Side-chain replacements in a minibinder against a Flavobacterium PrcB C-terminal domain-containing protein

The target was a PrcB C-terminal domain-containing protein from Flavobacterium.

Target sequence: MKQNRKVLQPKPETMKHILLIFALLLALTSCENDDLPQSDVQFSLVGKGDSFPNDKSVAQRHLIIKDSVNWNNLIDEMDASSNLTKDLREISIDFSKFQIIAIIDKTQNNGGHSIDVVEMSENRNTIIVKVEKLKDGNLTPKLSRPYDIVKMPKTTKKIVFEQ

Starting binder: MPPPTAAQRAEYEKLLREGYRLVREYDEIAGSDSEADRRERRRLWGDFLMLFGIVLFRYRNGLVSDEDFREFLRVLRRIARLRQ

Structure prediction before any mutation:
């Protein structure tokens, strides 16, 4: 994999040309994409890690949190045995404007795993949340439970998780 | 122009997955002001621009569909927003 990239790596002066092409493409796509019927959905990282409290679950969980009651329940779960929520980028969420997507993996037998929301897009009736496991583990012998928590605009559209 | 083959789509998907990885690693340290994380963000950005160059080259040569290239542009816009 890396060997193929080295064959295709551009030189430093080619990097400057790529930057100019990037700026032109970004200007074209940004100016022309305001009204696309199928578009990316912005989302921001609230917190991720691999130490979600273990409950011996063998299943991945997907949570759509639309109010402070359910958000506080998740916070209470995360803080049940440690101060995990101290690492969140925000705790106070305006649920009149936003909602939370939380993806919590099953318990893993080693470290170095992740679970990641990599993209959100929308079509006419649906938000598609794309989930990947970008890190597949290392040799660290510990129990871990990967999670990813993101904030998105509040929506009434159906949310479908793609993995 | 004929559509990309299944093998060419599979190669694109590998590039897309690498793009996702770079953006996610960038996002994990985007809020940090430490000198080490600033250096790492610059390195990740450089790697992403090299990846974009490869995807753009393949697109110009008909190896990546318009739809797939638009998908990669969404990844590019995401990392660009994280840099602001």
């Amino acid at each position: 994999m890396k060997q193929n990239r080295k064959v295709l790596q551009p030189k430093p002066e080619t990097m400057k040309h790529i930057l100019l092409i990037f700026a032109l493409l970004l200007a074209l796509t940004s100016c022309e994409n305001d009204d696309l019927p199928q578009s990316d959905v912005q989302f921001s990282l609230v917190g991720k890690g691999d130490s979600f409290p273990n409950d011996k679950s063998v299943a991945q969980r997907h949570l759509i949190i639309k109010d402070s009651v359910n958000w506080n329940n998740l916070i209470d779960e995360m803080d049940a045995s440690s101060n995990l929520t101290k690492d969140l980028r925000e705790i106070s969420i305006d649920f009149s404007k936003f909602q939370i997507i939380a993806i919590i993996d099953k318990t893993q037998n080693n470290g170095g795993h992740s679970i990641d929301v990599v993209e959100m897009s929308e079509n006419r009736n649906t938000i598609i949340v794309k989930v990947e496991k970008l890190k597949d583990g290392n040799l660290t012998p510990k129990l871990s439970r990967p999670y990813d928590i993101v904030k998105m605009p509040k929506t009434t559209k159906k949310i479908v998780f793609e993995q | 122009m004929p559509p990309p083959t299944a093998a060419q789509r599979a190669e694109y998907e590998k590039l897309l997955r690498e793009g996702y990885r770079l953006v996610r690693e960038y996002d994990e340290i985007a809020g940090s002001d430490s000198e080490a994380d600033r250096r790492e963000r610059r390195r990740l950005w450089g790697d992403f621009l090299m990846l974009f160059g490869i995807v753009l080259f393949r697109y110009r040569n008909g190896l990546v569909s318009d739809e797939d290239f638009r998908e990669f542009l969404r990844v590019l816009r995401r990392i660009a927003r994280l840099r602001q």

All structures and outcomes were computed rather than measured, each effect coming from a comparison of predicted interfaces.

1. The first mutant was Arg17→Ile + Asp27→Glu, both in binder helix 1. Arg17 had formed a salt bridge with target Glu132, hydrogen-bonded to the Lys133 backbone and rested against Leu134; Asp27 had touched target Leu45 and paired with Arg89. Computed binding went down sharply, and the starting binder remained the working design. The mutant could not be placed reliably. Isoleucine can make neither of arginine's polar contacts, a plausible cause, although the replacements were not separated.

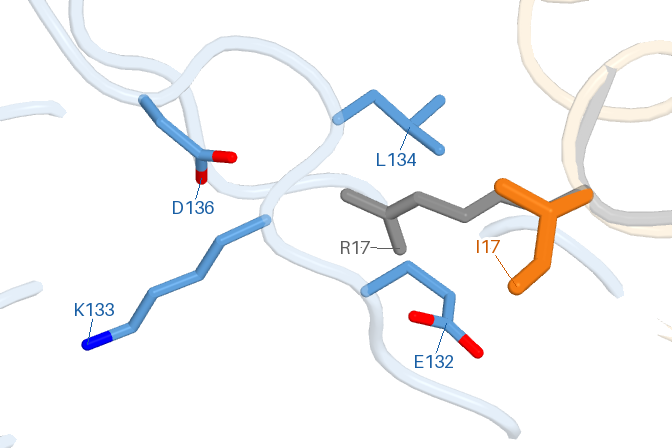
Arg17→Ile overlaid on the earlier pose, with the old side chain gray, the new one orange and target Glu132, Lys133, Leu134 and Asp136 blue. The close-ups each come from a single predicted structure, whose polar contacts are dashed; the text follows the consensus of the predictions, so the two can differ.

2. Glu71→Tyr + Arg74→Gly + Arg81→Ser changed helix 3, where the old residues had made salt bridges with target Lys130, Glu119 and Asp40, respectively. The mutant scored far below the working design. No dependable binding mode emerged, perhaps because three charge pairs vanished together; glycine may also have loosened the helix.

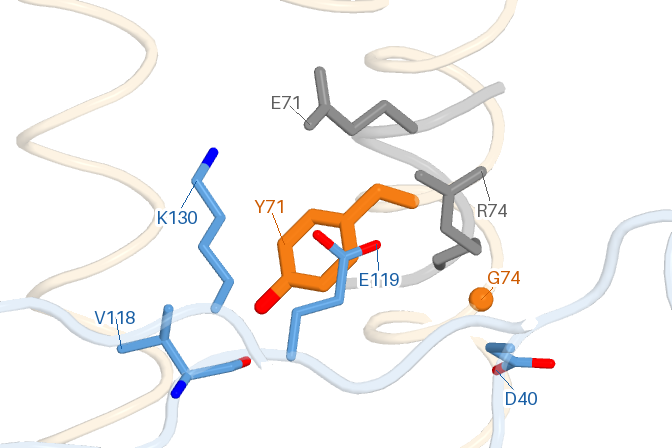
Arg74→Gly and Glu71→Tyr on the earlier pose, with target Asp40, Glu119 and Lys130.

3. In Arg24→Lys + Glu28→Asp, the old arginine had bridged target Asp116 and Asp148 and hydrogen-bonded to the Val117 backbone, while the glutamate had paired with target Lys48. The combination was predicted to be severely damaging. Its contacts were uncertain, but since both charges were conserved, geometry probably mattered: lysine lacks arginine's broad array of hydrogen-bond donors, and aspartate is shorter than glutamate.

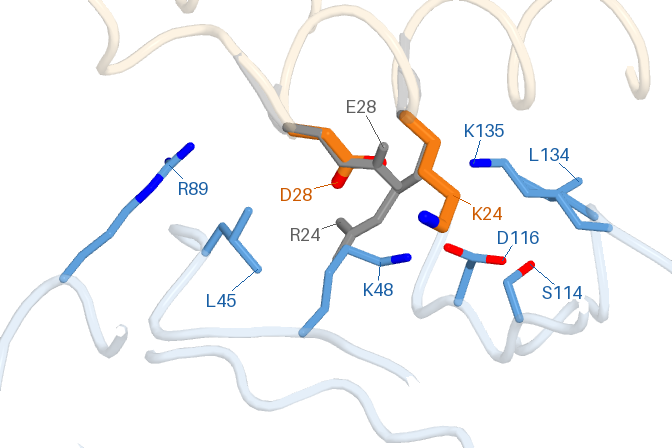
Arg24→Lys and Glu28→Asp on the earlier pose, near target Lys48, Arg89 and Asp116.

4. Glu18→Leu + Arg81→Glu replaced a helix 1 residue with no steady partner and an arginine that had paired with target Asp40 and leaned on Gln42. This was expected to reduce affinity greatly. The complex was poorly defined; repulsion between the new glutamate and target Asp40 seemed a reasonable explanation, without excluding an effect of the leucine.

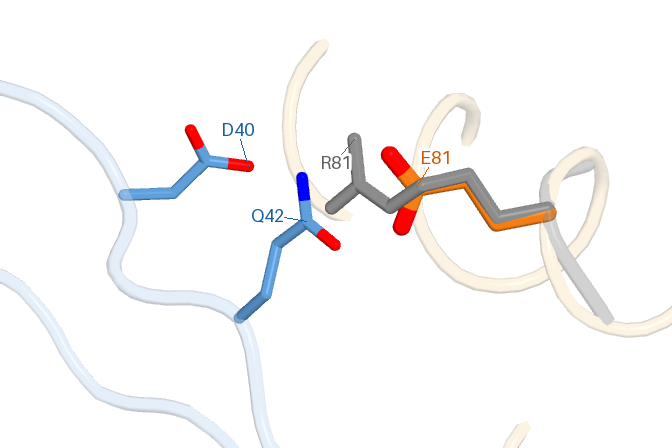
Arg81→Glu on the earlier pose, beside target Asp40 and Gln42.

5. Arg17→His + Gly46→His + Arg74→Tyr involved all three helices. Binder Arg17 had paired with target Glu132 and Arg74 with target Glu119, whereas Gly46 had no lasting contact. Computed binding fell steeply, leaving no trustworthy arrangement to inspect. Tyrosine and a mostly neutral histidine were presumably poor substitutes for cations facing acidic residues.

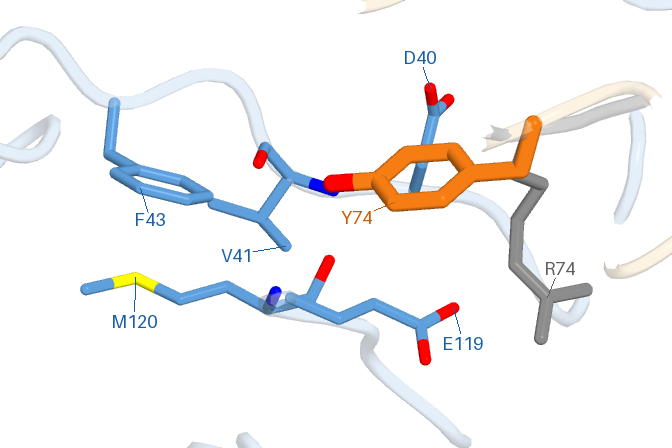
Arg74→Tyr on the earlier pose, with target Asp40, Phe43 and Glu119.

6. Next came Arg17→His + Leu49→Arg + Leu56→Ala. Besides the arginine facing target Glu132, this changed two helix 2 leucines, the first lying against target Met15 and Leu19, the second against target Ile21. The set was predicted to be strongly deleterious, and its position on the target was unresolved. Losing the salt bridge, losing hydrophobic contact, or both could have been responsible.

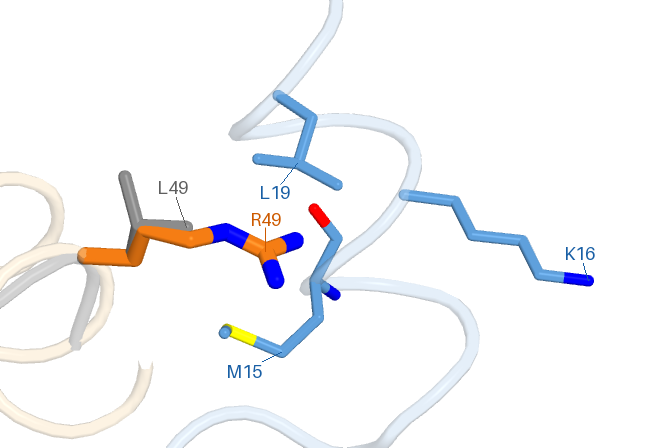
Leu49→Arg on the earlier pose, with target Met15, Lys16 and Leu19.

7. Glu18→Phe + Gly53→Pro + Arg77→Leu followed. Binder Glu18 had no regular partner, Gly53 had grazed target Ile18, and Arg77 had touched target Leu26 while pairing with Asp40. The mutant scored far below the working design and gave no convincing complex. Proline may have disrupted helix 2, and leucine could not have kept the salt bridge.

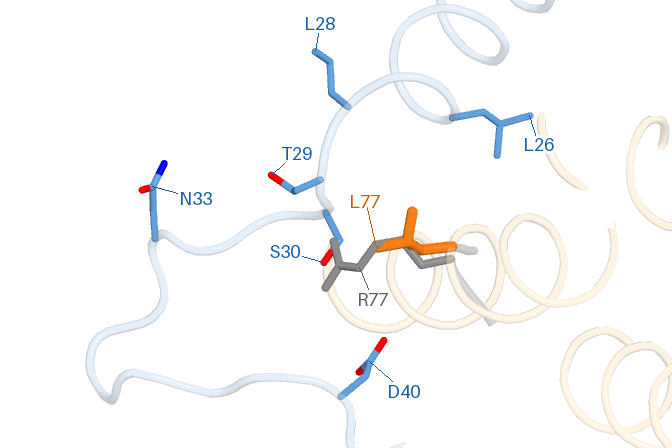
Arg77→Leu with target Leu26, Leu28, Asn33 and Asp40.

8. Arg17→Glu + Glu28→Arg exchanged two helix 1 charges that had paired with target Glu132 and Lys48, respectively. A large reduction in affinity was expected. The new contacts could not be established, but in the old orientation each replacement would have faced its own charge. The placement of charges apparently mattered even with their sum unchanged.

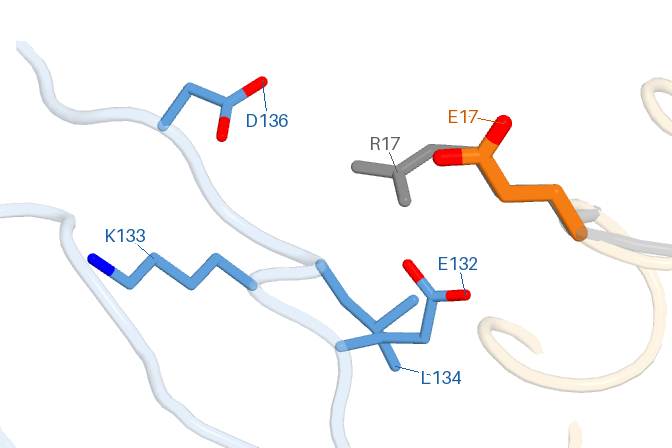
Arg17→Glu on the earlier pose, near target Glu132, Lys133 and Asp136.

9. Arg24→Tyr + Glu71→Tyr put aromatic rings where the arginine had engaged target Asp116 and Asp148 and the glutamate had engaged target Lys130. Computed binding went far down, with no settled orientation. Tyrosine can hydrogen-bond, but it probably could not stand in for charge pairing along these target strands.

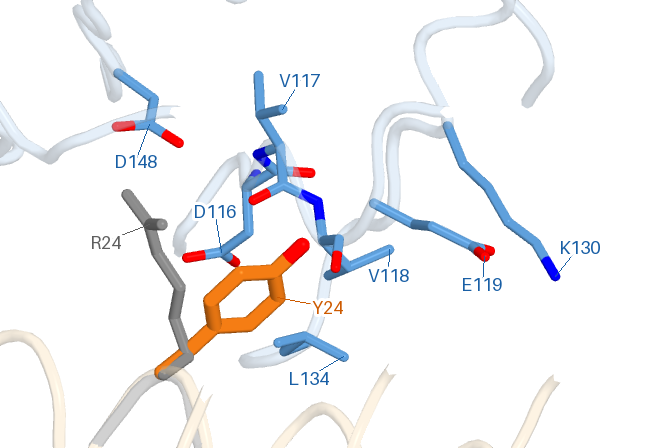
Arg24→Tyr on the earlier pose, with target Asp116, Val117 and Asp148.

10. In Asp27→Glu + Met50→Phe, the aspartate had touched target Leu45 and held Arg89 through a salt bridge and a backbone hydrogen bond; the methionine had rested on target Pro10. The pair was predicted to be advantageous and became the working design. Binder Glu27 lost the salt bridge, kept the other contacts and gained a hydrogen bond to the target Leu45 backbone, while Phe50 had no steady partner. Glutamate's extra reach may have helped, though neither replacement was tested alone. The result also made Arg17→Ile the likelier culprit in the first mutant.

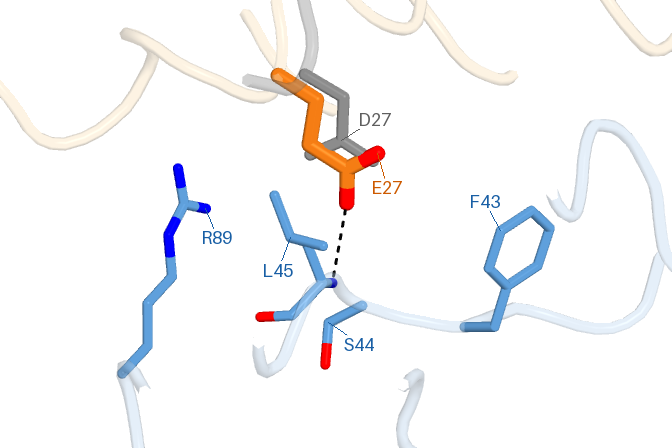
Asp27→Glu with target Phe43, Ser44, Leu45 and Arg89.

11. Gly46→Asp + Leu49→Met + Arg70→Glu was made on this new background. Binder Gly46 had no stable contact, Leu49 only brushed target Leu19 and Leu20, and Arg70, in helix 3, paired with target Asp34 and lay against Leu36. The prediction was strongly deleterious, and the binder's placement became unreliable. A glutamate facing target Asp34 offered the simplest explanation.

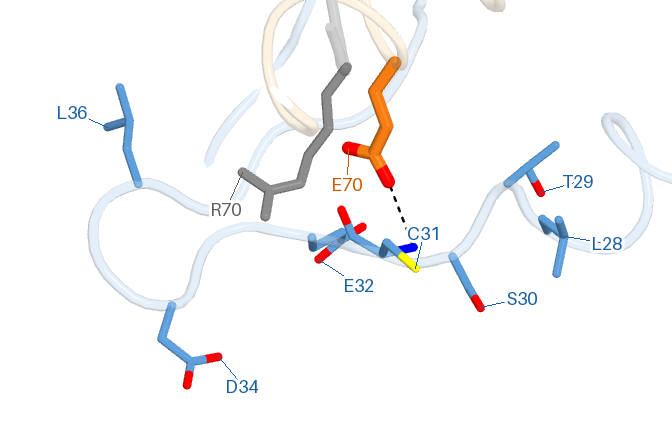
Arg70→Glu with target Glu32, Asp34 and Leu36.

12. Arg17→Ile + Arg70→Tyr + Arg74→Gln replaced the partners of target Glu132, Asp34 and Glu119, respectively. Computed binding dropped heavily. No credible interface remained, consistent with a need for positive charge opposite these acids, although each arginine's share was unknown.

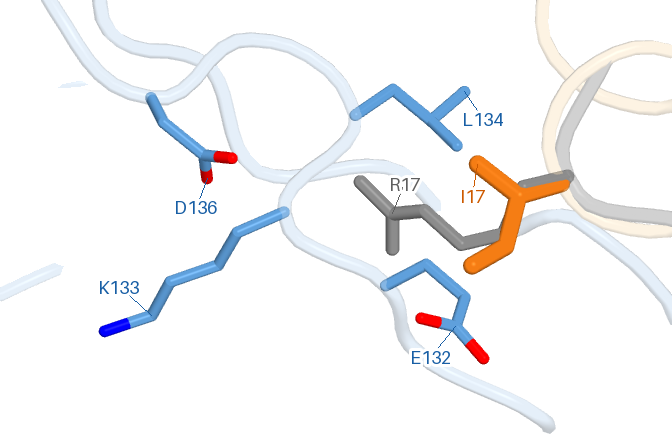
Arg17→Ile on the earlier pose, beside target Glu132, Leu134 and Asp136.

13. Tyr20→His + Arg77→Gln altered a helix 1 tyrosine that had nestled among target Val118, Lys130, Glu132 and Leu134 and hydrogen-bonded to Lys130, together with an arginine paired with target Asp40. This mutant scored far below the working design, and its contacts could not be assigned. The smaller ring may have covered the patch poorly, while glutamine lacked the charge for a salt bridge.

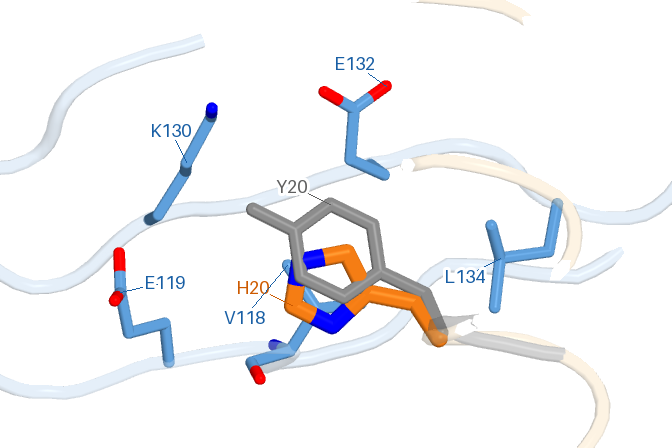
Tyr20→His on the earlier pose, with target Val118, Lys130, Glu132 and Leu134.

14. Tyr20→Glu + Arg77→Asn revisited the same ring over target Val118 and Leu134 and the same partner of target Asp40. It was predicted to be very damaging, again without a well-defined complex. Glutamate would have removed aromatic packing and brought negative charge near target Glu119 and Glu132. Because binder Arg77 changed in both mutants, the tyrosine's importance remained an inference.

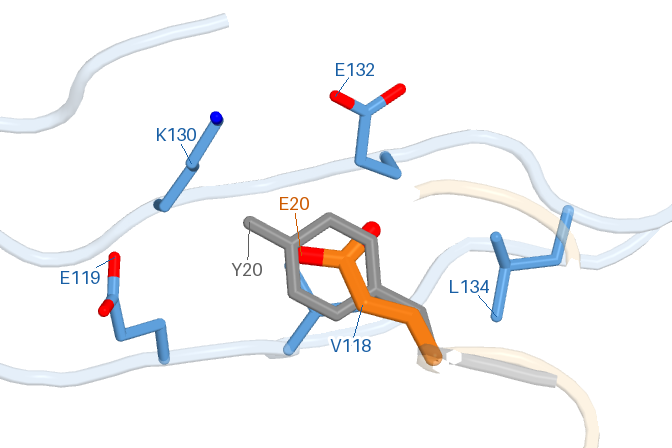
Tyr20→Glu on the earlier pose, near target Val118, Glu119, Lys130 and Glu132.

15. Glu13→Lys + Ala80→Leu changed positions in helices 1 and 3, neither in steady contact with the target. The replacements were expected to enhance affinity, and both entered the working design. Binder Lys13 still had no regular partner, and Leu80 lightly touched target Leu20 and Leu24. Added hydrophobic surface or longer-range electrostatics might have contributed, but these sparse contacts did not explain the gain.

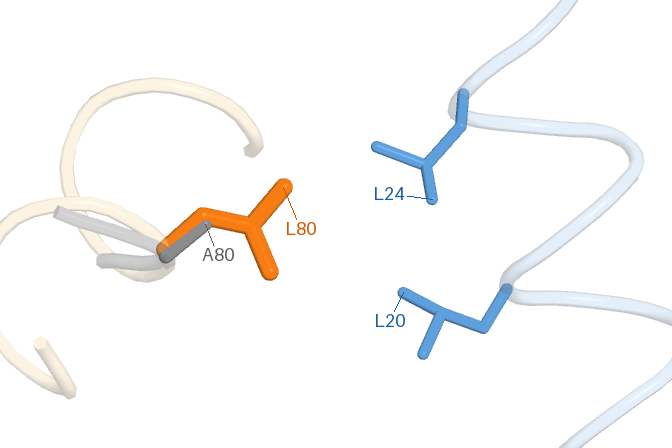
Ala80→Leu with target Leu20 and Leu24.

16. Arg42→Glu + Gly46→Asp + Leu49→Met lay entirely in helix 2. Of the old residues, only Leu49 had a steady contact, now with target Lys16. Computed binding went up, and all three were kept. The binder shifted on the target, with its Met49 against target His17 and neither new acid making a lasting contact, so the cause was unclear. Two of these replacements had appeared in mutant 11, further implicating Arg70→Glu there, although the backgrounds differed.

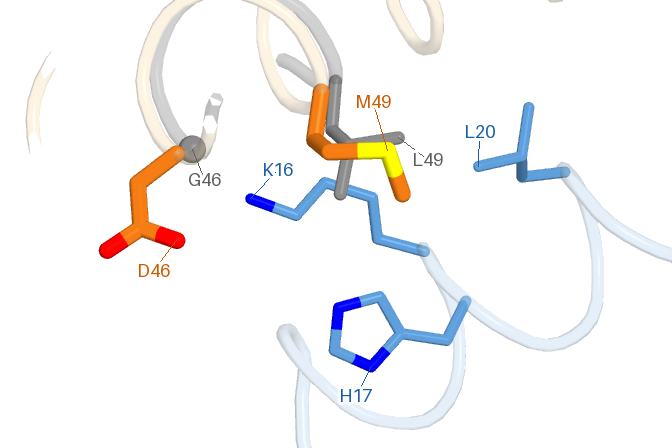
Leu49→Met and Gly46→Asp with target Lys16, His17 and Leu20.

Mutant 16 was the best design overall, scoring far above the starting binder with a confidently predicted interface. It carried Glu13→Lys + Asp27→Glu + Arg42→Glu + Gly46→Asp + Leu49→Met + Met50→Phe + Ala80→Leu.

Final binder: MPPPTAAQRAEYKKLLREGYRLVREYEEIAGSDSEADRRERERLWDDFMFLFGIVLFRYRNGLVSDEDFREFLRVLRRILRLRQ

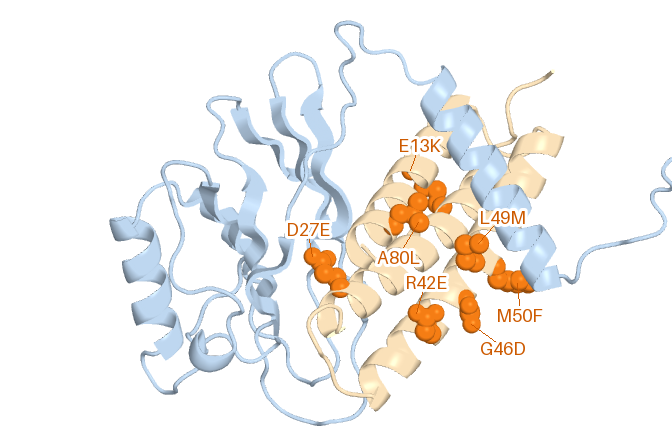
The whole final complex, with the target pale blue, the binder pale orange and side chains that differ from the start as orange spheres.

The predictions favored a binder whose helices 1 and 3 matched the target's charges. On helix 1, that meant Arg17 facing target Glu132 and Asp136, Arg24 facing target Asp116 and Asp148, and Glu28 facing target Lys48. Alongside them, aromatic Tyr20 covered target Val118 and Leu134, and Glu27 reached the target Leu45 backbone. On helix 3, they favored Glu71 opposite target Lys130 and arginines at 74, 77, 78 and 81 against target Glu119, Asp40, Phe43 and Gln42, respectively, although position 78 was never varied. Binder Arg70 also seemed worth keeping, despite its absence from the final contacts.

Since replacements always came in groups, these individual preferences were inferred. Predicted gains came mostly with changes outside the main contacts, including hydrophobic side chains at binder positions 49 and 80. The patterns to avoid were neutralizing or reversing the interface arginines, shortening binder Arg24 and Glu28 together even with their charges intact, and probably replacing Tyr20 or putting proline within a helix.